# Mutating an antibody Fv against subtilisin inhibitor 1

Target, subtilisin inhibitor 1 from a flowering plant: MAEEKQQGSISPQELASPTKTRWPELVGVSADEAEKKIKEDMPDAHIQVVPPNTPVTLDFRFNRVRLFVDESNKVIEAPTIG

Starting Fv: VH: QVQLVQSGAEVKKPGSSVKVSCKASGGTIRNYLISWVRQAPGQGLEWMGWIVAKLSMTNYAQKFQGRVIITADESSNTAYMELNSLKSEDTAVYYCAKLKELDDDEDETGYYGILDIWGQGTMVTVSS VL: DIVLTQTPLSLPVSLGDQASISCRSSQSSLLSNGNSSVHWYLQKPGQSPKLLIYKASNRFSGVPDRFSGSGSGTDFTLKISRVEAEDLGVYFCSQDTHSYRLTFGAGTKLELK

Modelled complex:
Amino acid sequence: MAEEKQQGSISPQELASPTKTRWPELVGVSADEAEKKIKEDMPDAHIQVVPPNTPVTLDFRFNRVRLFVDESNKVIEAPTIG
Amino acid sequence: QVQLVQSGAEVKKPGSSVKVSCKASGGTIRNYLISWVRQAPGQGLEWMGWIVAKLSMTNYAQKFQGRVIITADESSNTAYMELNSLKSEDTAVYYCAKLKELDDDEDETGYYGILDIWGQGTMVTVSS
Amino acid sequence: DIVLTQTPLSLPVSLGDQASISCRSSQSSLLSNGNSSVHWYLQKPGQSPKLLIYKASNRFSGVPDRFSGSGSGTDFTLKISRVEAEDLGVYFCSQDTHSYRLTFGAGTKLELK
């Protein structure tokens, strides 16, 4: 049976589906749980856990999500791609 | 070789909106992080926000949160900045500029927070 | 919030002079090796700004070697060894955060005496 899936009929707007770029729901979550949740949405994510008072590079990366954490290893700001 | 060409000057009344365009040539807008910066007459530069066109991901300066909308349209190769509820204090030249791509690192793509190519600017005058 | 303080705000010179412009950041930008800190732009009269120096000391493509940048931490300097007429204009320093939120200094106008 030929499915209705006509490859040539997909418009560019339909292929440009929104990508999740922020995880505000993870504020207050442990770094381990946050990493797990992010990888459910973005399996190829490079997670960088950033401890308190730790400097970071100032370079935007499409495959990176930083987790800024407090001394209890809890996320203190919404994780974002970057 | 990459150029950013902006729409022409506009005169607006207080309370109205303006939408400035920024068309890329010699490159593809989808591949850029586009930042918007304004300059009031005789004043310095003020960052307004940016868009990563590929992700439709935006970040706005606190001062403009709720009034500014930055978008990108891949089919026209154009980024836009819309500023709503205009006041006389919004009279300025508005620039688009792109962030410099990371150096040639084959493993990753991204940007530095460095504005390497600027549009020519768009004068927006808000007067009664 | 980063505040960049440029001094002086106006710098009158004669052609051929040395010029030195300071940018002081309210926050330290100590980061791992190779990271950006302060960038410099030149806005010539009637033109858009153009990138001059990035990551404190790197000259952008086509920038003459009479321009040099230095500094780290909170204190940064742009020097011009011999001012030429094409160097006149307003110099801005800038700094970014880890989310690429940009801040600019108020500018230093390099102008003839």

The site centers on the target's P55–F62 loop, where hydrophobic L58, F60 and F62 alternate with charged D59 and R61. VH meets the F60–F62 end and nearby T19, T21 and I81, while VL covers P55–F60 and reaches F68 and E77.

Binder residues carry a VH or VL label and are numbered sequentially along each chain; unlabeled residues are the target's. All structures and binding outcomes here come from computation, and none is measured. Each design is compared with the working design, the best so far.

## VH L55N and VL L31V

VH L55 rests against T19, T21, F62 and I81, and VL L31 against P55, V56 and L58. The pair is predicted to weaken binding sharply and is dropped. The model finds no reliable placement for the Fv, so contacts cannot explain the result, though polar asparagine plausibly suits the hydrophobic F62/I81 patch poorly.

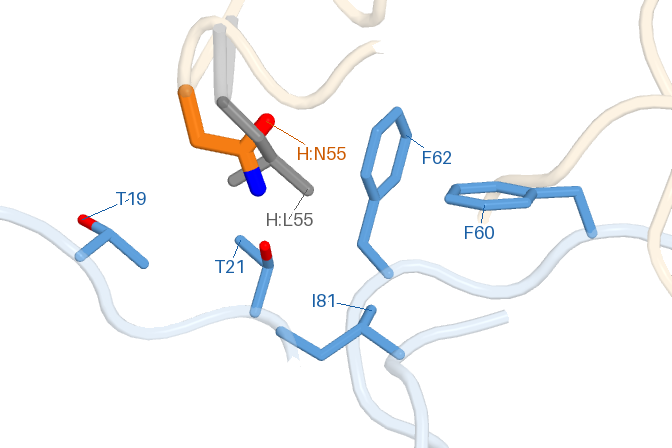
VH L55N near T19, T21, F60, F62 and I81, with the old side chain gray, the new one orange and target residues blue. These views use one predicted model apiece and draw its polar contacts as dashes; a bond that most other predictions lack is treated as absent in the text.

## VH Y111F and VL L30V/N35D

VH Y111 lies against F60 and F62, hydrogen bonding backbone to backbone with F60. VL L30 grazes P55, and VL N35 touches T57. These mutations are predicted to strengthen binding and enter the working design.

VH F111 keeps the same contacts, so the hydroxyl appears dispensable. VL V30 still grazes P55, and VL D35 leaves T57. Elsewhere, VL S32 gains a backbone hydrogen bond with V56, and VH M57 reaches I81. No single mutation can be credited.

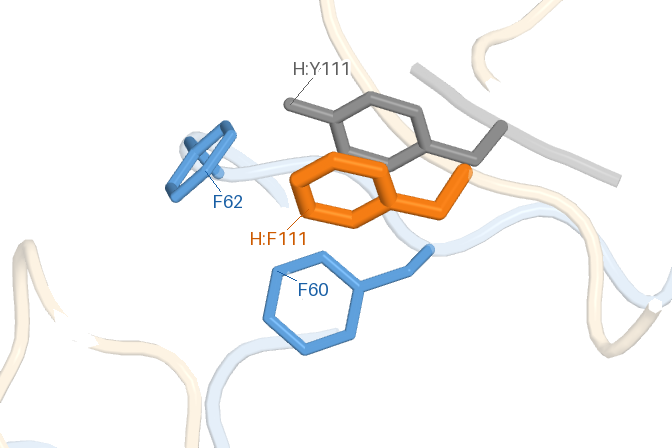
VH Y111F beside F60 and F62.

## VH V52A and VL S32A

VH V52 contacts F60 and F62, while VL S32 sits on V56 and hydrogen bonds to the V56 and T57 backbones. The calculation favors the two alanines, and both are kept.

VL A32 loses the T57 bond but holds on to V56. VH A52 only brushes the phenylalanines, yet VH L33 now meets both and VH W50 meets F60. The smaller side chain may let these neighbors close in.

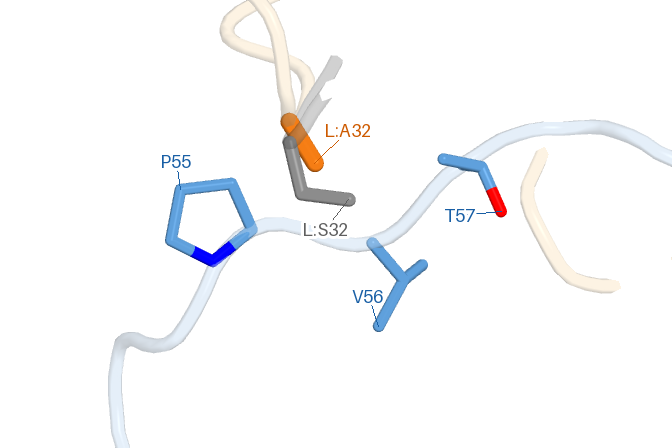
VL S32A beside P55, V56 and T57.

## VL T97D/S99Y

VL T97 skims L58, and VL S99 has no persistent target contact. The pair is predicted to boost binding and joins the working design.

VL D97 stays peripheral, but VL Y99 hydrogen bonds to E77, probably because its longer side chain can reach the carboxylate. VL Y100 also trades a bond to R66 for one to the F60 backbone.

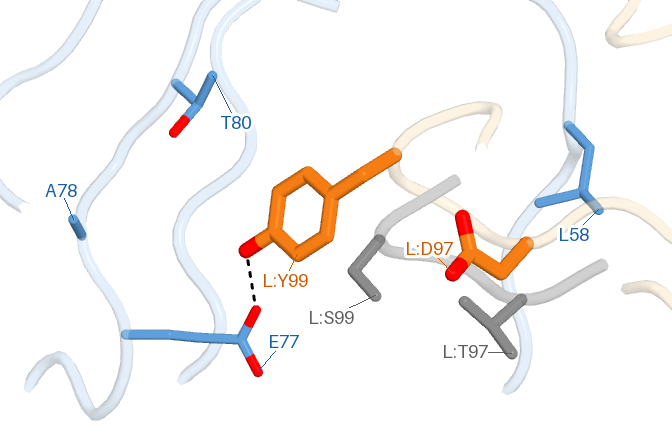
VL T97D/S99Y with L58, E77, A78 and T80.

## VH S56G/T109P and VL L31D

VH S56 makes no steady contact, VH T109 touches F62, and VL L31 touches L58. The changes are predicted to be tolerated without a gain, so the working design stands.

VH P109 and VL D31 keep those partners. R61 loses VH L102 and its salt bridges to VH E106 and E108, but pairs with VH D104, which may compensate.

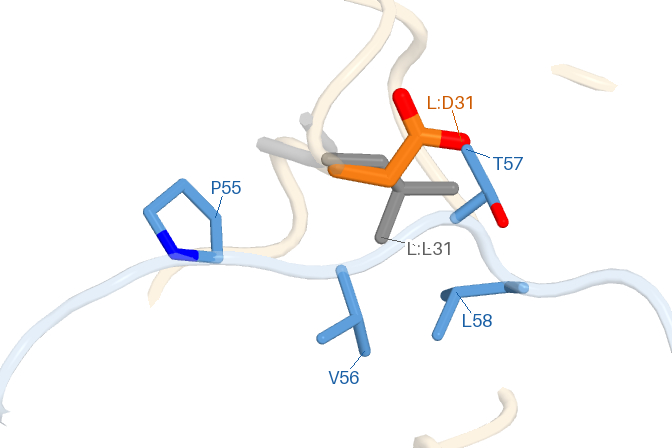
VL L31D along P55, V56, T57 and L58.

## VH S56G/L102E/T109P

VH S56G/T109P returns alongside a mutation of VH L102, which lies against D59 and R61. This design is less likely to bind, by the model, and is set aside.

VH E102 finds no stable partner, VH P109 slips off F62, and VL H98 loses E77. Since the other two mutations were tolerated in the previous combination, the glutamate is the main suspect, perhaps repelled by D59.

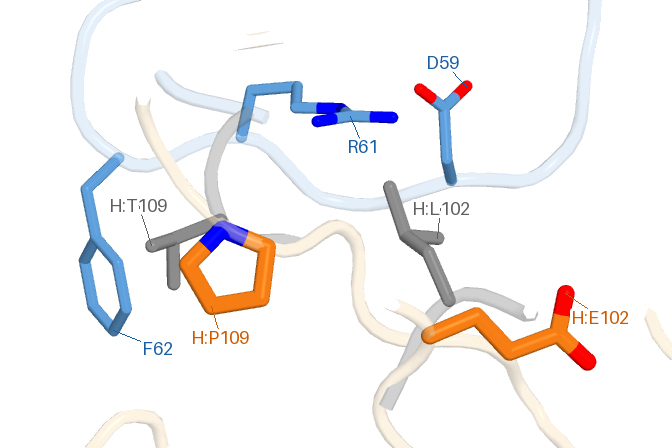
VH L102E/T109P near D59, R61 and F62.

## VL D96V/H98E/Y99R

VL D96 grazes L58, VL H98 rests on F68, and both VL H98 and Y99 hydrogen bond to E77. The set is predicted to be highly damaging and is discarded.

VL V96 packs against L58 and VL R99 forms a salt bridge with E77, but VL E98 abandons F68 and E77, plausibly through charge repulsion. VH E106 and E108 also lose their salt bridges to R61.

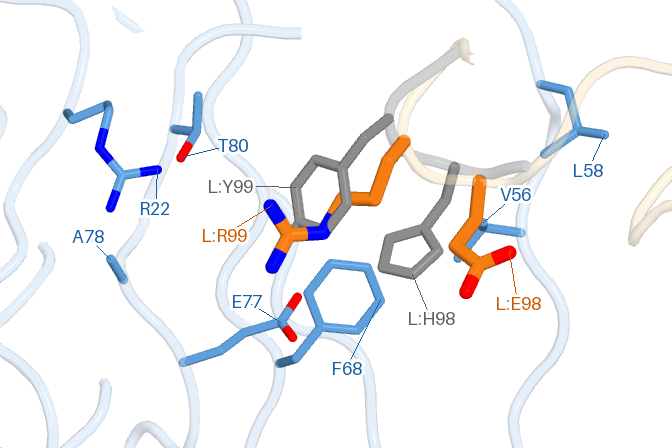
VL H98E/Y99R amid R22, V56, L58, F68, E77, A78 and T80.

## VH S56Y/T58L

VH S56 is free of the target, while the VH T58 backbone hydrogen bonds to R22. The calculation strongly disfavors the pair, and neither is kept.

Neither new residue engages the target. The Fv shifts, and VH W50 loses F60. The bulkier side chains may disturb the shape of CDR-H2.

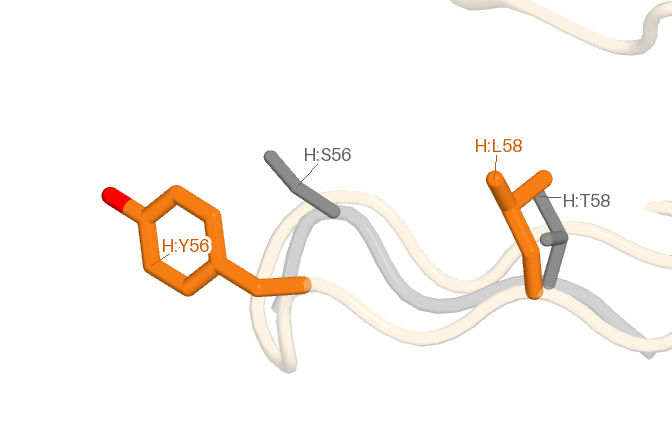
VH S56Y/T58L, with the old binder overlaid on the new pose and no target residue near enough to draw.

## VH L33I/M57F

VH L33 contacts F60 and F62, and VH M57 contacts T21, F60 and I81. The design is predicted to diminish binding and is not adopted.

VH F57 adds T80, but VH I33 loses F62 and VH L55 loses I81. Shape may matter here as much as hydrophobicity.

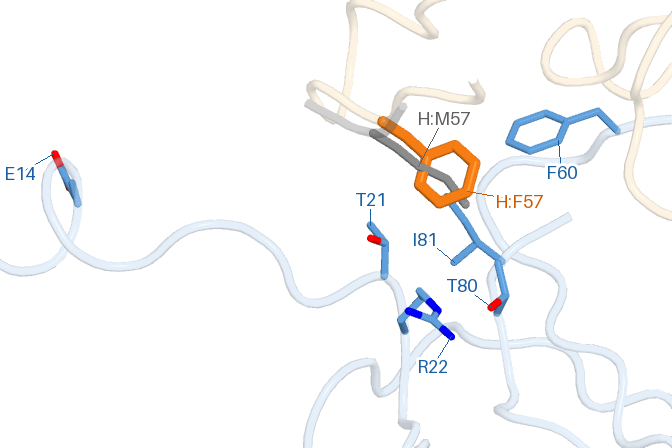
VH M57F among E14, T21, R22, F60, T80 and I81.

## VH L55A and VL Y100K

VH L55 spans F62 and I81. VL Y100 lies across L58, D59, F60 and G82 and bonds to the F60 backbone. The model rates this design much less likely to bind, and it is dropped.

VH A55 no longer reaches I81. VL K100 bonds to the L58 backbone but packs only against F60. Both mutations remove nonpolar surface, the likely cost.

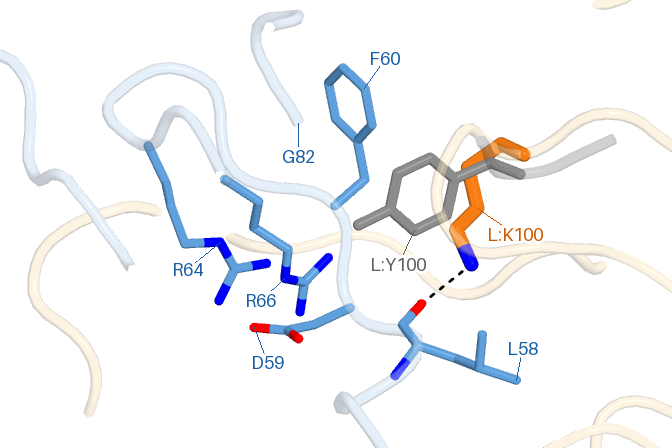
VL Y100K with L58, D59, F60, R64, R66 and G82.

## VH I51A and VL N33F/Y100H

VH I51 has no lasting target contact, VL N33 touches T57, and VL Y100 covers L58–F60 and G82. Together the mutations are predicted to weaken binding and are not retained.

VL H100 keeps tyrosine's contacts except G82. VL F33 moves onto P55 and V56, possibly displacing VL A32, which loses its packing and backbone bond there.

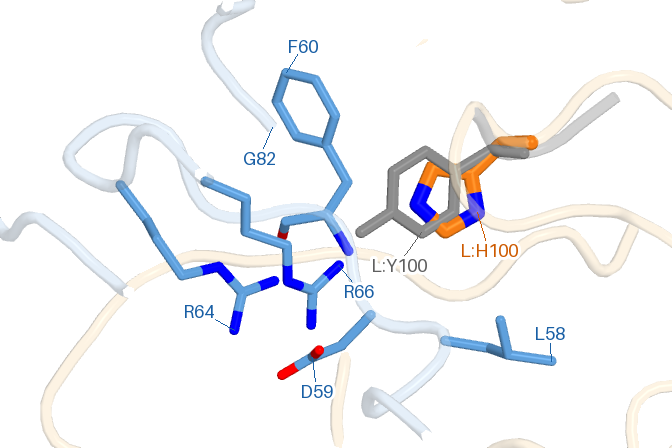
VL Y100H with L58, D59, F60, R64, R66 and G82.

## VH K54Y and VL L31F/D96Y

VH K54 touches F62, VL L31 touches L58, and VL D96 skims L58. The three aromatics are predicted to diminish binding greatly and are discarded.

VH Y54 gains P12 and L15–P18, and both VL rings meet L58. However, VH M57 loses I81, VH Y112 loses D59, and VL N33 loses T57. Contact with the target's N-terminal stretch seemingly does not offset these losses.

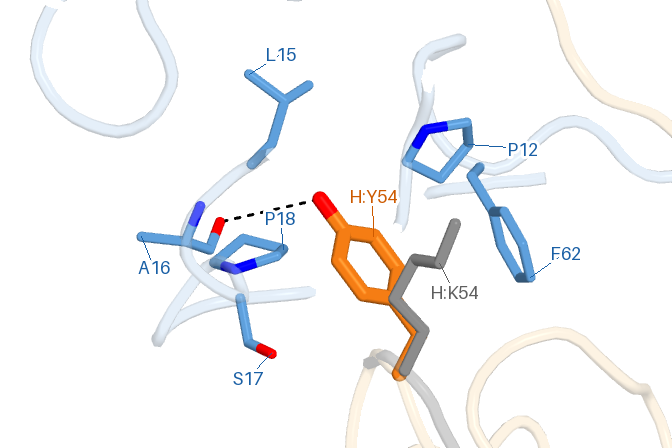
VH K54Y near P12, L15, A16, S17, P18 and F62, with the old binder overlaid on the new pose.

## VH N31D and VL Y99W

VH N31 makes no steady contact, and VL Y99 bonds to E77. The calculation disfavors this design, leaving the working design unchanged.

VH D31 remains uninvolved. VL W99 keeps the E77 bond and adds T80, but VL H98 loses E77 and VH M57 loses I81. The larger ring may crowd this corner.

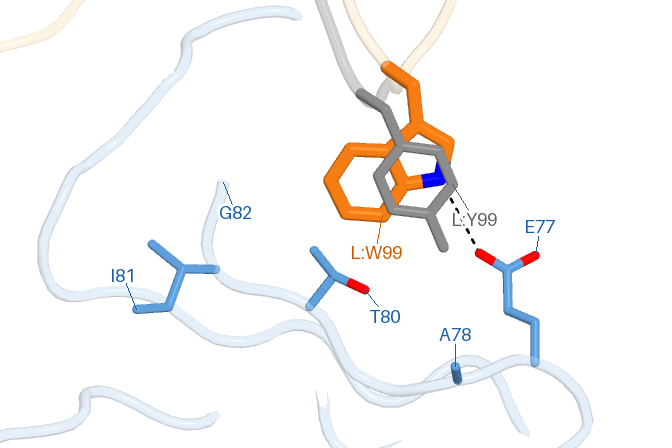
VL Y99W beside E77, A78, T80, I81 and G82.

## VL D96N/Y99F

VL D96 lies at the edge of L58, and VL Y99 offers its hydroxyl to E77. These conservative mutations are predicted to be very damaging and are dropped.

VL N96 stays peripheral, while VL F99 touches E77 but cannot hydrogen bond to it. The contacts around R61 also rearrange. Losing either the hydroxyl or the charge could be responsible.

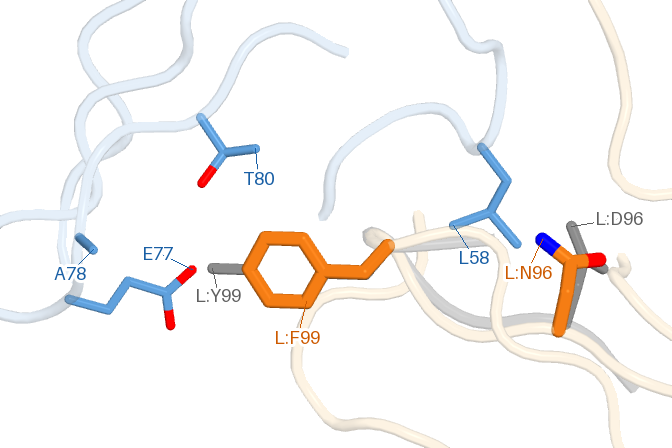
VL D96N/Y99F with L58, E77, A78 and T80.

## VH T58R and VL D96N

VH T58 bonds through its backbone to R22, and VL D96 grazes L58. Predicted binding weakens markedly, and neither mutation is kept.

VH R58 loses the R22 bond, VH W50 loses F60, and VL A32 loses its backbone bond with V56. VL N96 still only grazes L58. Every design replacing VL D96 fares much worse, hinting at a structural role in CDR-L3, though it never changes alone.

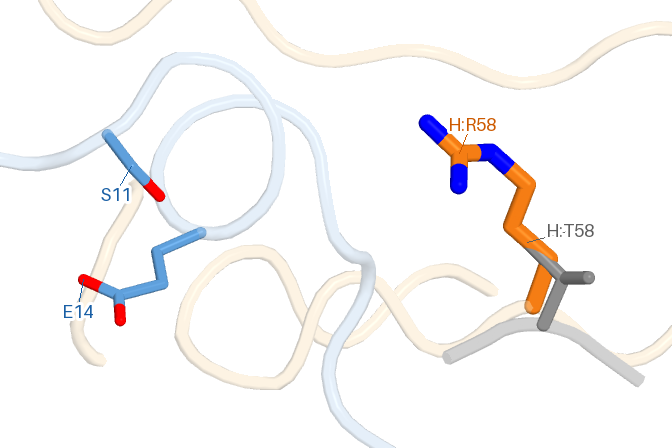
VH T58R with S11 and E14.

## VH F111W and VL D97T

VH F111 rests on F62 and shares a backbone bond with F60, while VL D97, here reverted to threonine, skims L58. The model strongly disfavors the pair, and the working design stands.

VH W111 keeps the backbone bond but shifts its packing from F62 to F60, and VH L33 also loses F62. Tryptophan may be too large here. VL T97 remains peripheral, yet neighboring VL Y99 loses E77, so either mutation could contribute.

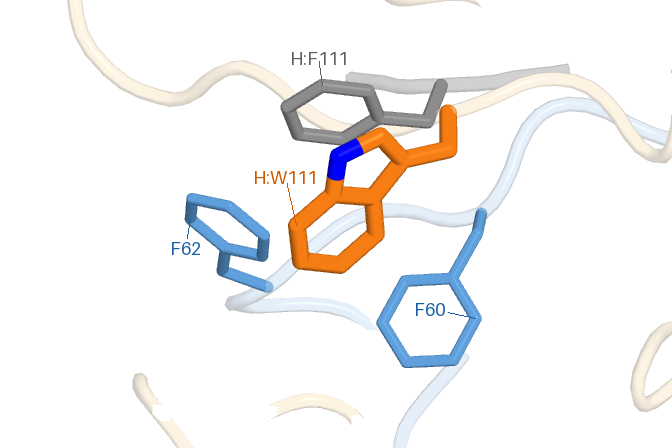
VH F111W beside F60 and F62.

## The resulting design

The best design carries VH V52A/Y111F and VL L30V/S32A/N35D/T97D/S99Y. It is predicted to bind much more strongly than the starting Fv, with a confidently modeled interface.

Final Fv: VH: QVQLVQSGAEVKKPGSSVKVSCKASGGTIRNYLISWVRQAPGQGLEWMGWIAAKLSMTNYAQKFQGRVIITADESSNTAYMELNSLKSEDTAVYYCAKLKELDDDEDETGFYGILDIWGQGTMVTVSS VL: DIVLTQTPLSLPVSLGDQASISCRSSQSSVLANGDSSVHWYLQKPGQSPKLLIYKASNRFSGVPDRFSGSGSGTDFTLKISRVEAEDLGVYFCSQDDHYYRLTFGAGTKLELK

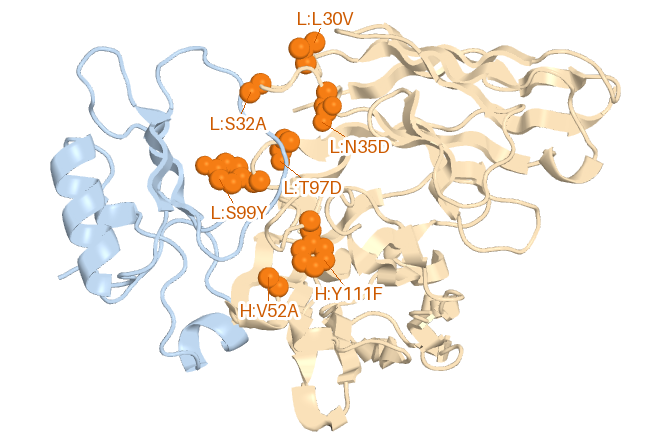
The final complex, with the target pale blue, the binder pale orange and side chains that differ from the start as orange spheres.

## What this target wants

The predictions favor a close hydrophobic fit around F60, F62 and I81, supplied by VH L33, W50, L55, M57 and F111, with a small residue at VH 52. Along the loop they favor tyrosine at VL 100 and backbone hydrogen bonds from VH F111 to F60 and VL A32 to V56. E77 suits hydrogen-bond donors, VL H98 and Y99. R61 suits nearby CDR-H3 acids, with leucine at VH 102.

Although mutations were only tested in combination, the calculations argue against shrinking VH L55, replacing VH T58 or VL D96, and placing glutamate at VH 102 or VL 98, near the target's own acids. They also disfavor designs with bulkier aromatics at VH 54, 57 or 111 or VL 99, even when those rings add contacts.